# Fitting a helical minibinder to ArsD

The site on ArsD, a bacterial metallochaperone involved in arsenite efflux, posed a problem of mixed chemistry. Nonpolar side chains lay among small polar ones, across both helices and loops. A binder covering such a surface has to bury the greasy parts without stranding polar groups away from water or a hydrogen-bond partner. All structures and outcomes here were predicted by a model, and none was measured.

The target sequence: MKTIEIFDPSLCCSTGVCGPSVDTDLMRIASSLDKLKKQGAIILRHNLNTEPQAYIDHPLVNEQLTKFGVDILPITVVDGEIVLTKKYPTDAQLENWTGLTI

The starting 80-residue minibinder: SNDREAKREAERILRDNRRFVDEVWRRIRSGDYDRRELRREIRRYIEELEREYEHREDREIKEVVRIVKLILRYLLRQVA

In silico complex, binder last:
Amino acid sequence: MKTIEIFDPSLCCSTGVCGPSVDTDLMRIASSLDKLKKQGAIILRHNLNTEPQAYIDHPLVNEQLTKFGVDILPITVVDGEIVLTKKYPTDAQLENWTGLTI
Amino acid sequence: SNDREAKREAERILRDNRRFVDEVWRRIRSGDYDRRELRREIRRYIEELEREYEHREDREIKEVVRIVKLILRYLLRQVA
């Protein structure tokens, strides 16, 4: 089973309901990741506001931020490789990487 | 050493940024803010960081200043 890391932009919260408006894609991804975690998937999620050191310490992520700025976020890393930028993964992509069903 | 001092300073920059960002989000969540004033506060913070650290050559300082500026510019767009 692969390890998934998602490097979020500067979010108020990961669920998408703490700001002035509701972000349905954030709600979807939070729900999907929770369902996969409950099935034993290894998923780490980072927030630029609270974990800036994680972005600095990840050579590939740091390189992307240096070259492209925050518009490159979110970034998805699967087993140490960047597989997606600027978008959150779809449920189909998550299912493919984990071998699990959402 | 100068290396230890730079690392401590970088840690302070991150802590100060985290406190500022948390306060901005608290205001946004509560709706208790004036948009123009809050944007001005964020811009002033960026300008102060640039003025204070732009000339620093310490790798740790450069890396953390770069990333906190990215955070603050993103935050500024959220208050747009």
């Amino acid at each position: 089973m692969k390890t998934i890391e998602i490097f979020d932009p500067s979010l108020c919260c990961s669920t998408g309901v703490c700001g002035p408006s509701v972000d349905t894609d954030l709600m979807r991804i939070a729900s999907s990741l929770d369902k996969l975690k409950k099935q034993g998937a290894i998923i780490l999620r980072h927030n630029l506001n609270t974990e800036p050191q994680a972005y600095i310490d990840h050579p590939l992520v740091n390189e992307q931020l240096t070259k492209f700025g925050v518009d490159i976020l979110p970034i998805t890393v699967v087993d140490g490789e960047i597989v997606l930028t600027k978008k959150y993964p779809t449920d189909a992509q998550l299912e493919n990487w984990t071998g699990l069903t959402i | 050493s100068n290396d230890r001092e730079a690392k401590r300073e970088a840690e302070r920059i991150l802590r100060d940024n985290r406190r500022f960002v948390d306060e901005v989000w608290r205001r946004i969540r509560s709706g208790d803010y004036d948009r123009r004033e809050l944007r001005r506060e964020i811009r002033r913070y960026i300008e102060e960081l640039e003025r204070e650290y732009e000339h620093r050559e310490d790798r740790e300082i450069k890396e953390v200043v770069r990333i906190v500026k990215l955070i603050l510019r993103y935050l500024l767009r959220q208050v747009a």

Each mutant was made from the best design so far, called the template, and compared with it. Target residues are always introduced with "ArsD"; all others belong to the binder.

## Mutant 1: W25F, I67V, Y74Q

In helix 1, W25 rested on ArsD C12. In helix 3, I67 met ArsD L48, P52 and I56, while Y74 lay against ArsD P9, S10 and V70. Predicted binding was stronger with the three edits, and this mutant became the template.

F25 touched ArsD L11 and C12, V67 kept only ArsD I56, and I28 left ArsD P20. Q74 retained the tyrosine's neighbors and hydrogen-bonded to the backbone of ArsD S10, as Q78 now did too. Amides plausibly suited that loop backbone, though the gain could not be assigned to one edit.

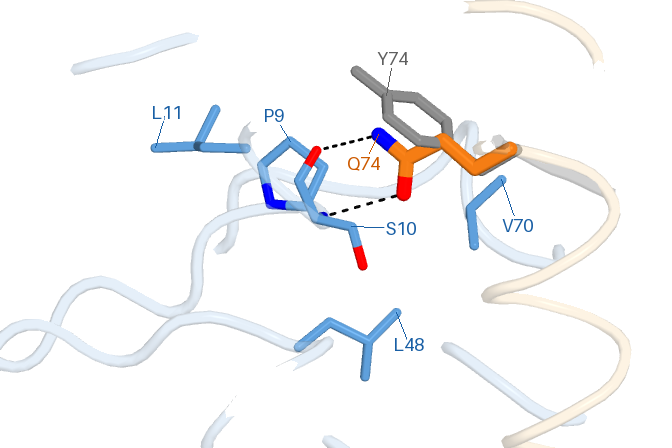
Y74Q near ArsD P9, S10 and V70, with the old side chain gray, the new one orange and target residues blue. Dashes in these pictures mark polar contacts in a single prediction; the discussion ignores those that don't recur across predictions.

## Mutant 2: D22Q, I28A, E63M

D22 and I28, in helix 1, grazed ArsD N49 and C18 respectively, and E63, in helix 3, leaned on ArsD I56. By the model, this mutant was far less likely to bind. It could not be placed reliably on the target, so there were no contacts to show whether losing the acids or trimming position 28 mattered more.

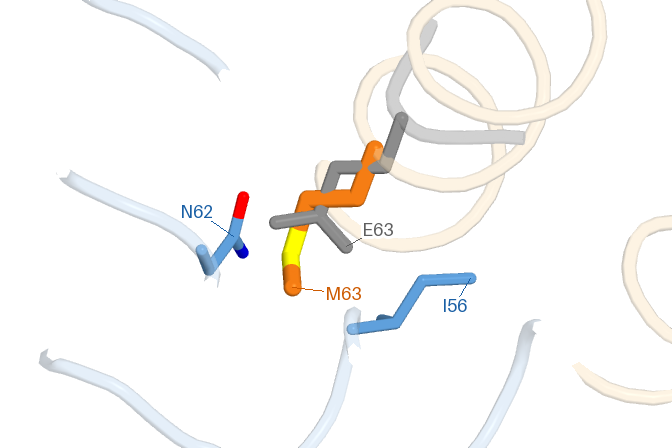
E63M beside ArsD I56 and N62.

## Mutant 3: I71L

I71, in helix 3, sat against ArsD L48. Swapping it for its isomer was predicted to weaken binding greatly.

L71 still met ArsD L48 and added ArsD N49, while L14 reached ArsD Q53 and F25 reached ArsD N49. These extra contacts did not explain the loss. Leucine branches one carbon farther from the backbone, so the position may have depended on isoleucine's particular shape.

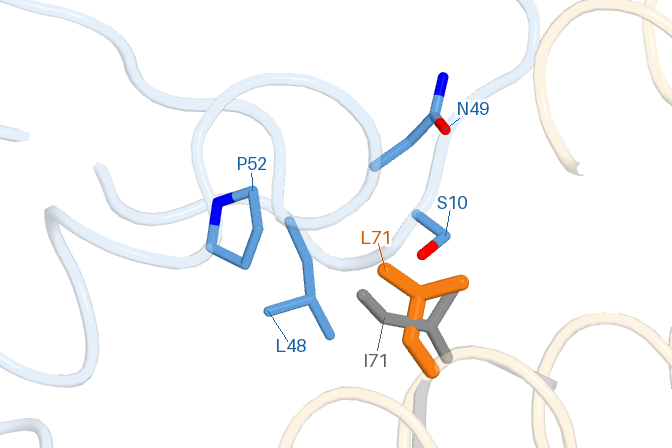
I71L with ArsD L48, N49 and P52.

## Mutant 4: R18Q, V67T, I71Y

R18, in helix 1, lay along ArsD N49 and T50, V67 touched ArsD I56, and I71 touched ArsD L48. The modelled interaction got much weaker, and no dependable arrangement of the complex emerged. Hydroxyl groups facing a nonpolar patch, or a bulky ring at 71, could have been responsible, but the edits were not separated.

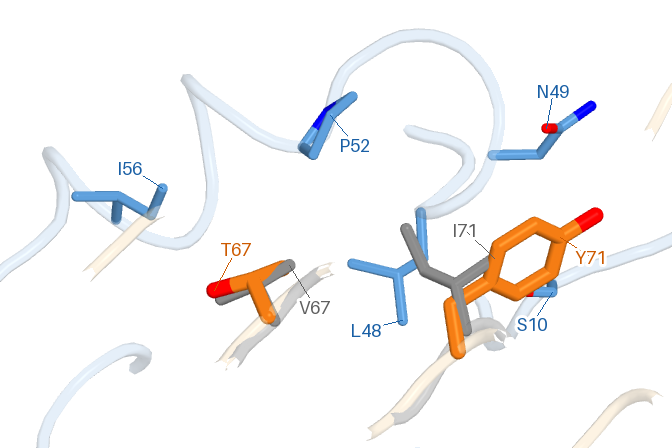
I71Y and V67T near ArsD L48, P52 and I56.

## Mutant 5: R18H, I71W

Rings replaced both R18, next to ArsD N49 and T50, and I71, next to ArsD L48. The pair was predicted to destabilize the complex severely. The binder's placement was too uncertain to interpret. Tryptophan may have been too large for position 71, although R18H could have contributed.

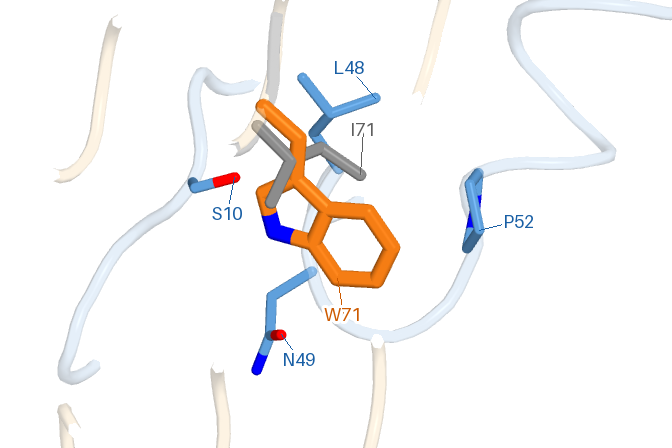
I71W among ArsD S10, L48 and N49.

## Mutant 6: V21N, V64F, I71L

V21, in helix 1, contacted ArsD N49. In helix 3, V64 only brushed ArsD I56, and I71 met ArsD L48. Predicted binding was far weaker, with no trustworthy geometry to inspect. I71L had been very costly alone, so this result said little about the other two edits.

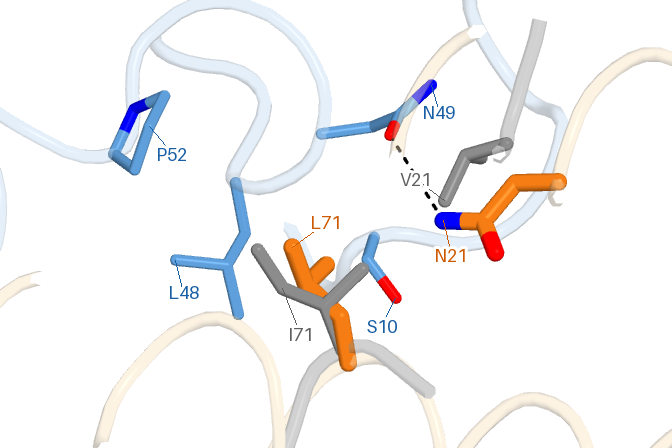
I71L and V21N around ArsD L48 and N49.

## Mutant 7: I28M

I28 sat at the edge of the interface, in faint contact with ArsD C18. Methionine there was predicted to strengthen binding, and the edit was carried into the template.

M28 had no consistent partner on the target, and L70 lost its contact with ArsD V70, so the contacts left the gain unexplained. Methionine generally suits a helix better than a beta-branched residue does, which may have helped.

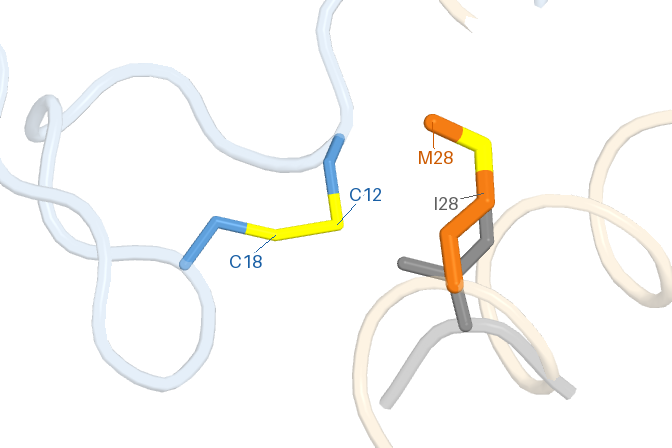
I28M near ArsD C12 and C18.

## Mutant 8: K7R, D58N, V64M

Neither K7, in helix 1, nor D58, in a loop, regularly touched the target, while V64 skimmed ArsD I56. The modelled interaction got weaker, and the template stood.

M64 reached ArsD P52, and V67 picked up ArsD L48 and P52, but D22 lost a hydrogen bond to ArsD N49. The longer side chain may have shifted how the helices sat, though the other edits could not be excluded.

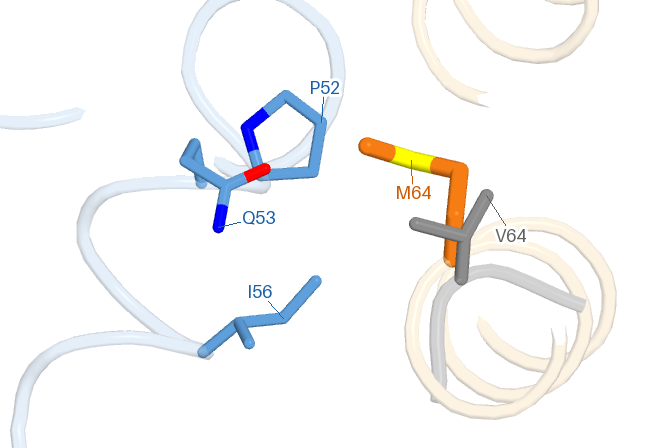
V64M facing ArsD P52, Q53 and I56.

## Mutant 9: V64M

Here only V64, with its marginal contact to ArsD I56, was changed. The edit was predicted to destabilize the complex and was not kept.

M64 lay against ArsD P52 and I56, and R66 gained a hydrogen bond to ArsD N62. Methionine was therefore unfavorable in this template, for reasons that its apparently richer contacts did not reveal.

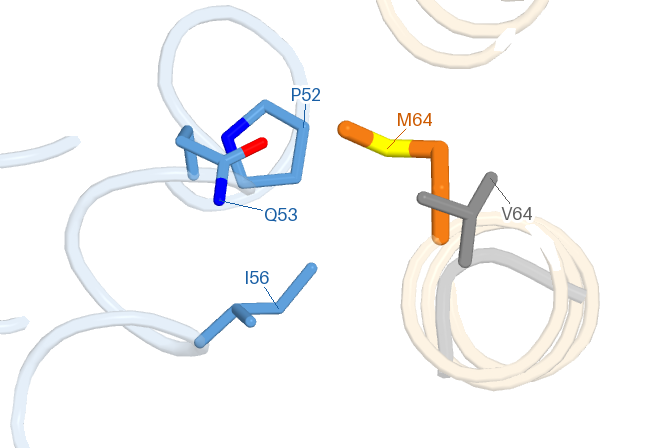
V64M alongside ArsD P52 and I56.

## Mutant 10: L14H, V64M

L14, in helix 1, rested on ArsD P52, and V64 still just reached ArsD I56. Together the edits made predicted binding stronger, and both entered the template.

H14 covered ArsD T50 and P52, M64 met ArsD P52 and I56, and V67 gained ArsD L48. Since V64M alone had been harmful, L14H made the difference in this background. A flat, polar ring may have suited the threonine and proline surface better than leucine, or left more room for M64. Whether H14 needed M64 was not tested.

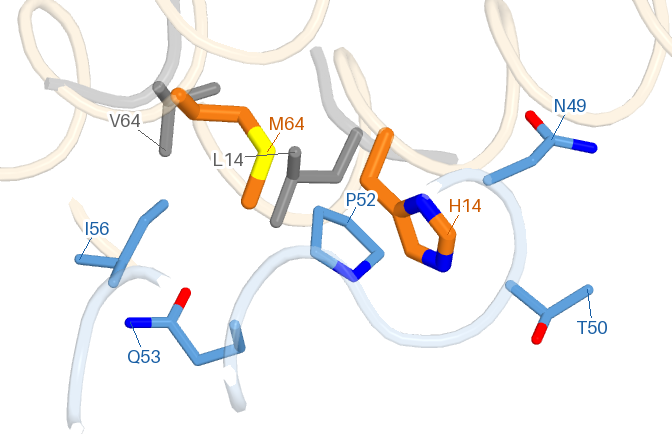
L14H and V64M around ArsD T50, P52 and I56.

## Mutant 11: R18E, R56E, R73L

Three arginines were replaced: R18, which touched ArsD T50, and R56 in a loop and R73 in helix 3, which had no lasting target contact. Predicted binding was about the same, so the template was retained.

E18 still met ArsD T50, and H14 exchanged its packing against that residue for a hydrogen bond to its backbone. Tolerance of the reversal suggested that charge mattered little at 18.

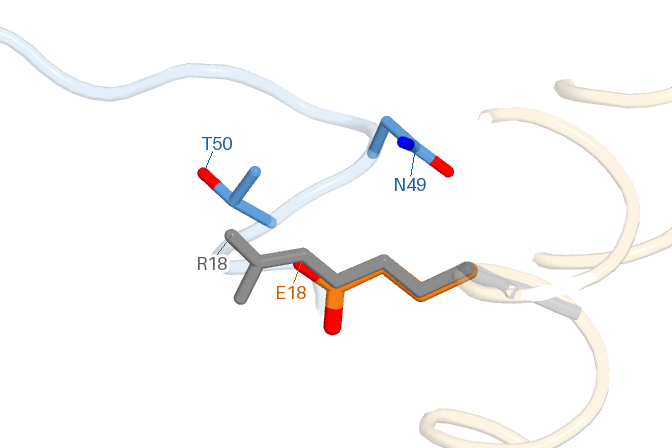
R18E beside ArsD N49 and T50.

## Mutant 12: N17H, E63D

N17, in helix 1, lightly touched ArsD N49, and E63 lay against ArsD I56. The model made this mutant less likely to bind.

Both new residues kept those contacts, and H14 gained a hydrogen bond to the backbone of ArsD N49, so no lost contact accounted for the decline. The shorter aspartate might have offered the nonpolar ArsD I56 less hydrocarbon, but N17H remained a possible cause.

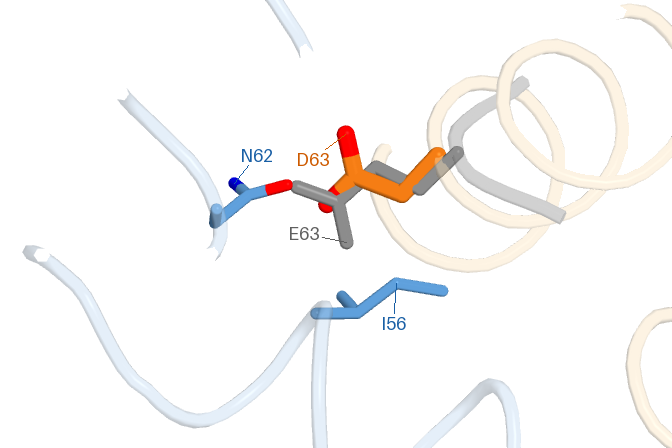
E63D with ArsD I56 and N62.

## Mutant 13: D3E, R18E

D3, near the start of helix 1, had no regular target partner, whereas R18 met ArsD T50. The modelled interaction was essentially unchanged, and neither edit was adopted. E18 preserved the contact, perhaps because glutamate, like arginine, has a methylene stem that can lie against threonine.

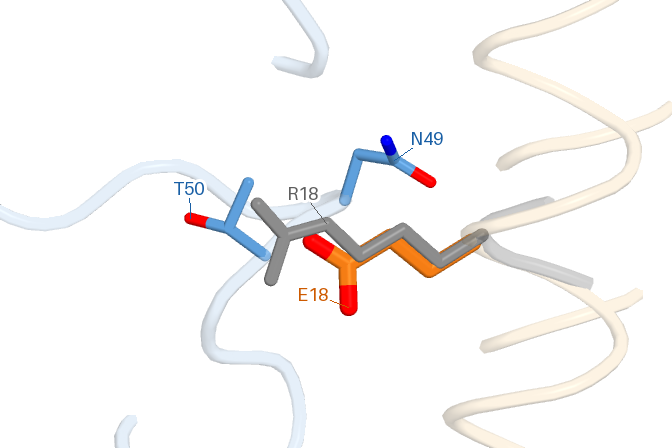
R18E near ArsD N49 and T50.

## Mutant 14: I13L, E63Q

I13, in helix 1, made no sustained contact with the target, and E63 leaned on ArsD I56. Predicted binding stayed roughly level, leaving the template in place. L13 remained out of contact, and Q63 kept ArsD I56. Glutamine has glutamate's length without its charge, so the charge appeared dispensable.

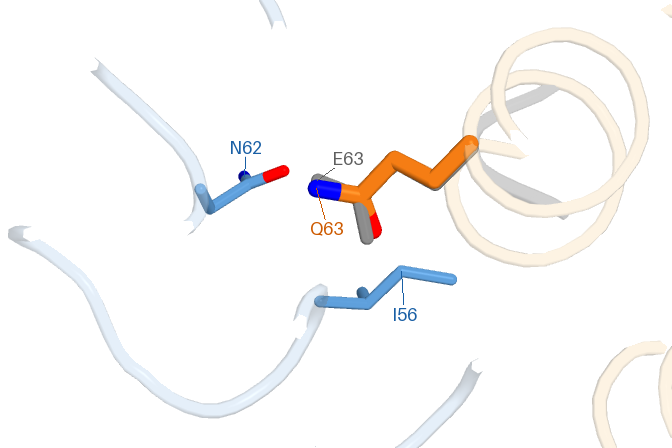
E63Q next to ArsD I56 and N62.

## Mutant 15: R18E

The charge of R18, the neighbor of ArsD T50, was reversed with no accompanying edit. This had little effect on the predicted stability of the complex, and arginine stayed.

E18 held the same contact, and H14 again switched to a backbone hydrogen bond with ArsD T50. With the edit isolated, it was clear that the model accepted either charge beside this uncharged loop residue.

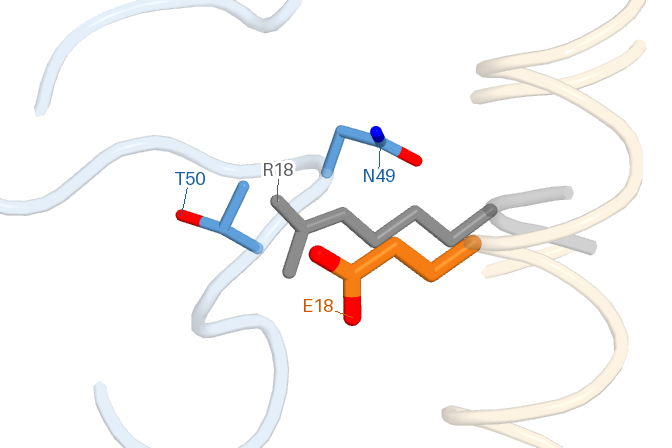
R18E facing ArsD N49 and T50.

## Mutant 16: K7R

K7 lay early in helix 1, without a persistent target contact. By the model, the arginine version was about as likely to bind, and it was not taken forward. R7 kept the positive charge and found no partner either, which made it an unlikely cause of the loss in mutant 8.

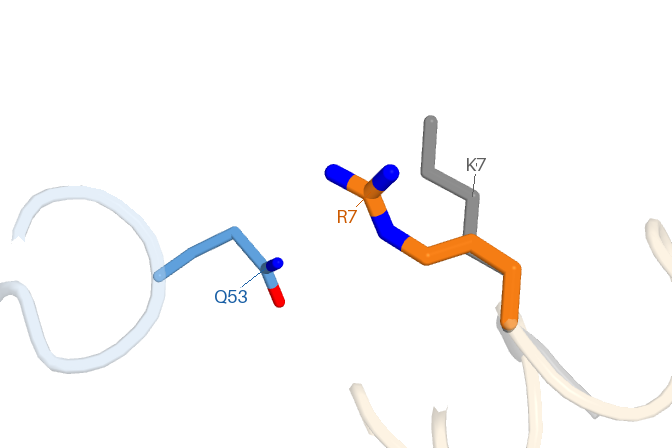
K7R with ArsD Q53.

## Mutant 17: V21W, R66T

V21 touched ArsD N49, while R66, in helix 3, hydrogen-bonded to ArsD N62 and T66 and also lay against the latter. These edits were predicted to weaken binding sharply.

W21 spread across ArsD S10, L11, C12 and N49, and F25 reached ArsD G19, but the binder's new threonine at 66 lost touch with the target. It was probably too short to replace arginine's hydrogen bonds, and tryptophan may also have crowded the loop. Either edit could have caused the drop.

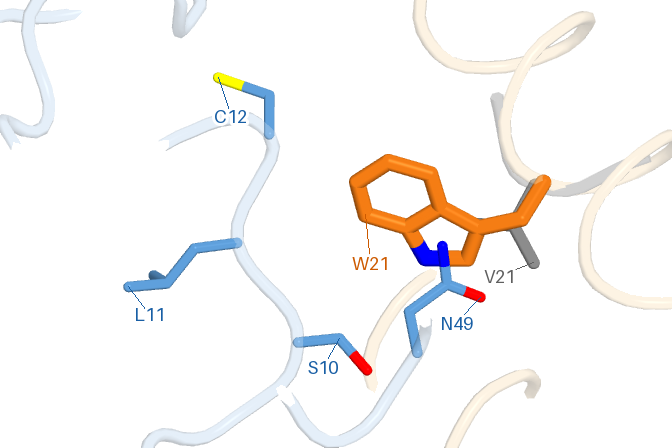
V21W among ArsD S10, L11, C12 and N49.

## Mutant 18: E54R, E63Q

E54 sat in a loop with no stable target contact, and E63 met ArsD I56. The modelled interaction was about as strong as before, so the template remained. R54 stayed clear of the target and Q63 maintained the existing contact, further suggesting that position 63 did not need an acid.

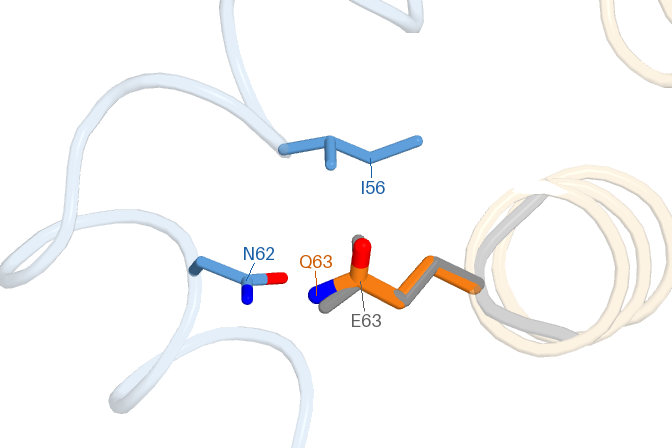
E63Q near ArsD I56 and N62.

## Mutant 19: R4Q

R4, near the beginning of helix 1, did not engage the target. Predicted binding hardly moved with glutamine, and the edit was left out. Q4 made no steady contact either, presumably lying too far away for the lost charge to matter.

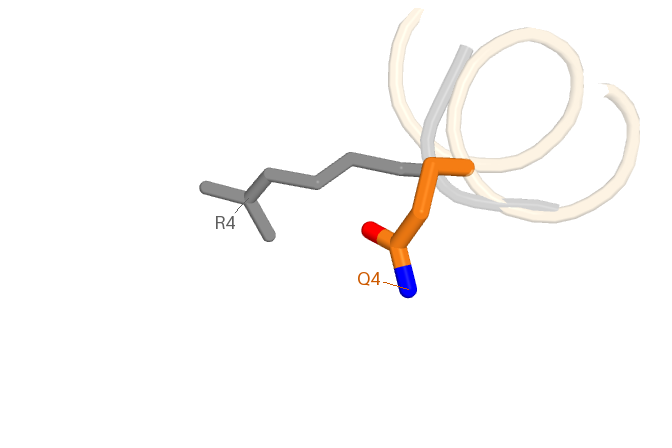
R4Q, with no target residue close enough to be drawn.

## The final design and what ArsD wanted

The best design overall was mutant 10, which carried L14H, W25F, I28M, V64M, I67V and Y74Q. Its predicted binding was far stronger than that of the starting design, and its interface was modelled with confidence.

The final sequence: SNDREAKREAERIHRDNRRFVDEVFRRMRSGDYDRRELRREIRRYIEELEREYEHREDREIKEMVRVVKLILRQLLRQVA

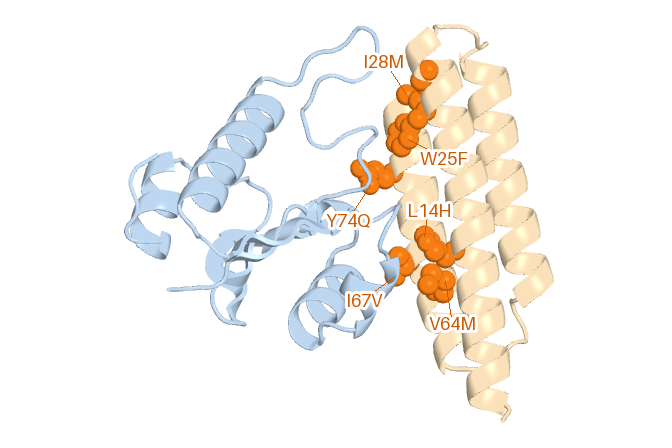
The final complex, with ArsD pale blue, the binder pale orange and the side chains that differ from the start as orange spheres.

The predictions favored an aliphatic face on helix 3: V67 against ArsD L48, P52 and I56, L70 against ArsD L65, and I71 against ArsD L48. Isoleucine at 71 was the clearest preference, since even leucine was very costly and every mutant that replaced it fared far worse.

Around that face, the favored design used long polar side chains. R66 hydrogen-bonded to ArsD N62 and T66, Q74 and Q78 engaged the backbone of ArsD S10, and R77 formed a salt bridge with ArsD D71. None of these was tested in isolation.

On helix 1, the predictions favored a design with histidine at 14 over ArsD T50 and P52, a compact V21 and a hydrogen-bonding D22 at ArsD N49, and an aromatic F25 on ArsD L11 and C12. Methionine was preferred to isoleucine at 28, but at 64 it succeeded only alongside H14. Position 18 accepted either charge, and position 63 accepted glutamate or glutamine.

The predictions argued against reshaping position 71 and against M64 with leucine at 14. They also disfavored the combinations that put tryptophan at 21 with a short side chain at 66, or that included aspartate or methionine at 63. Added contacts alone were a poor guide, because several mutants touched more of ArsD and were still predicted to bind more weakly.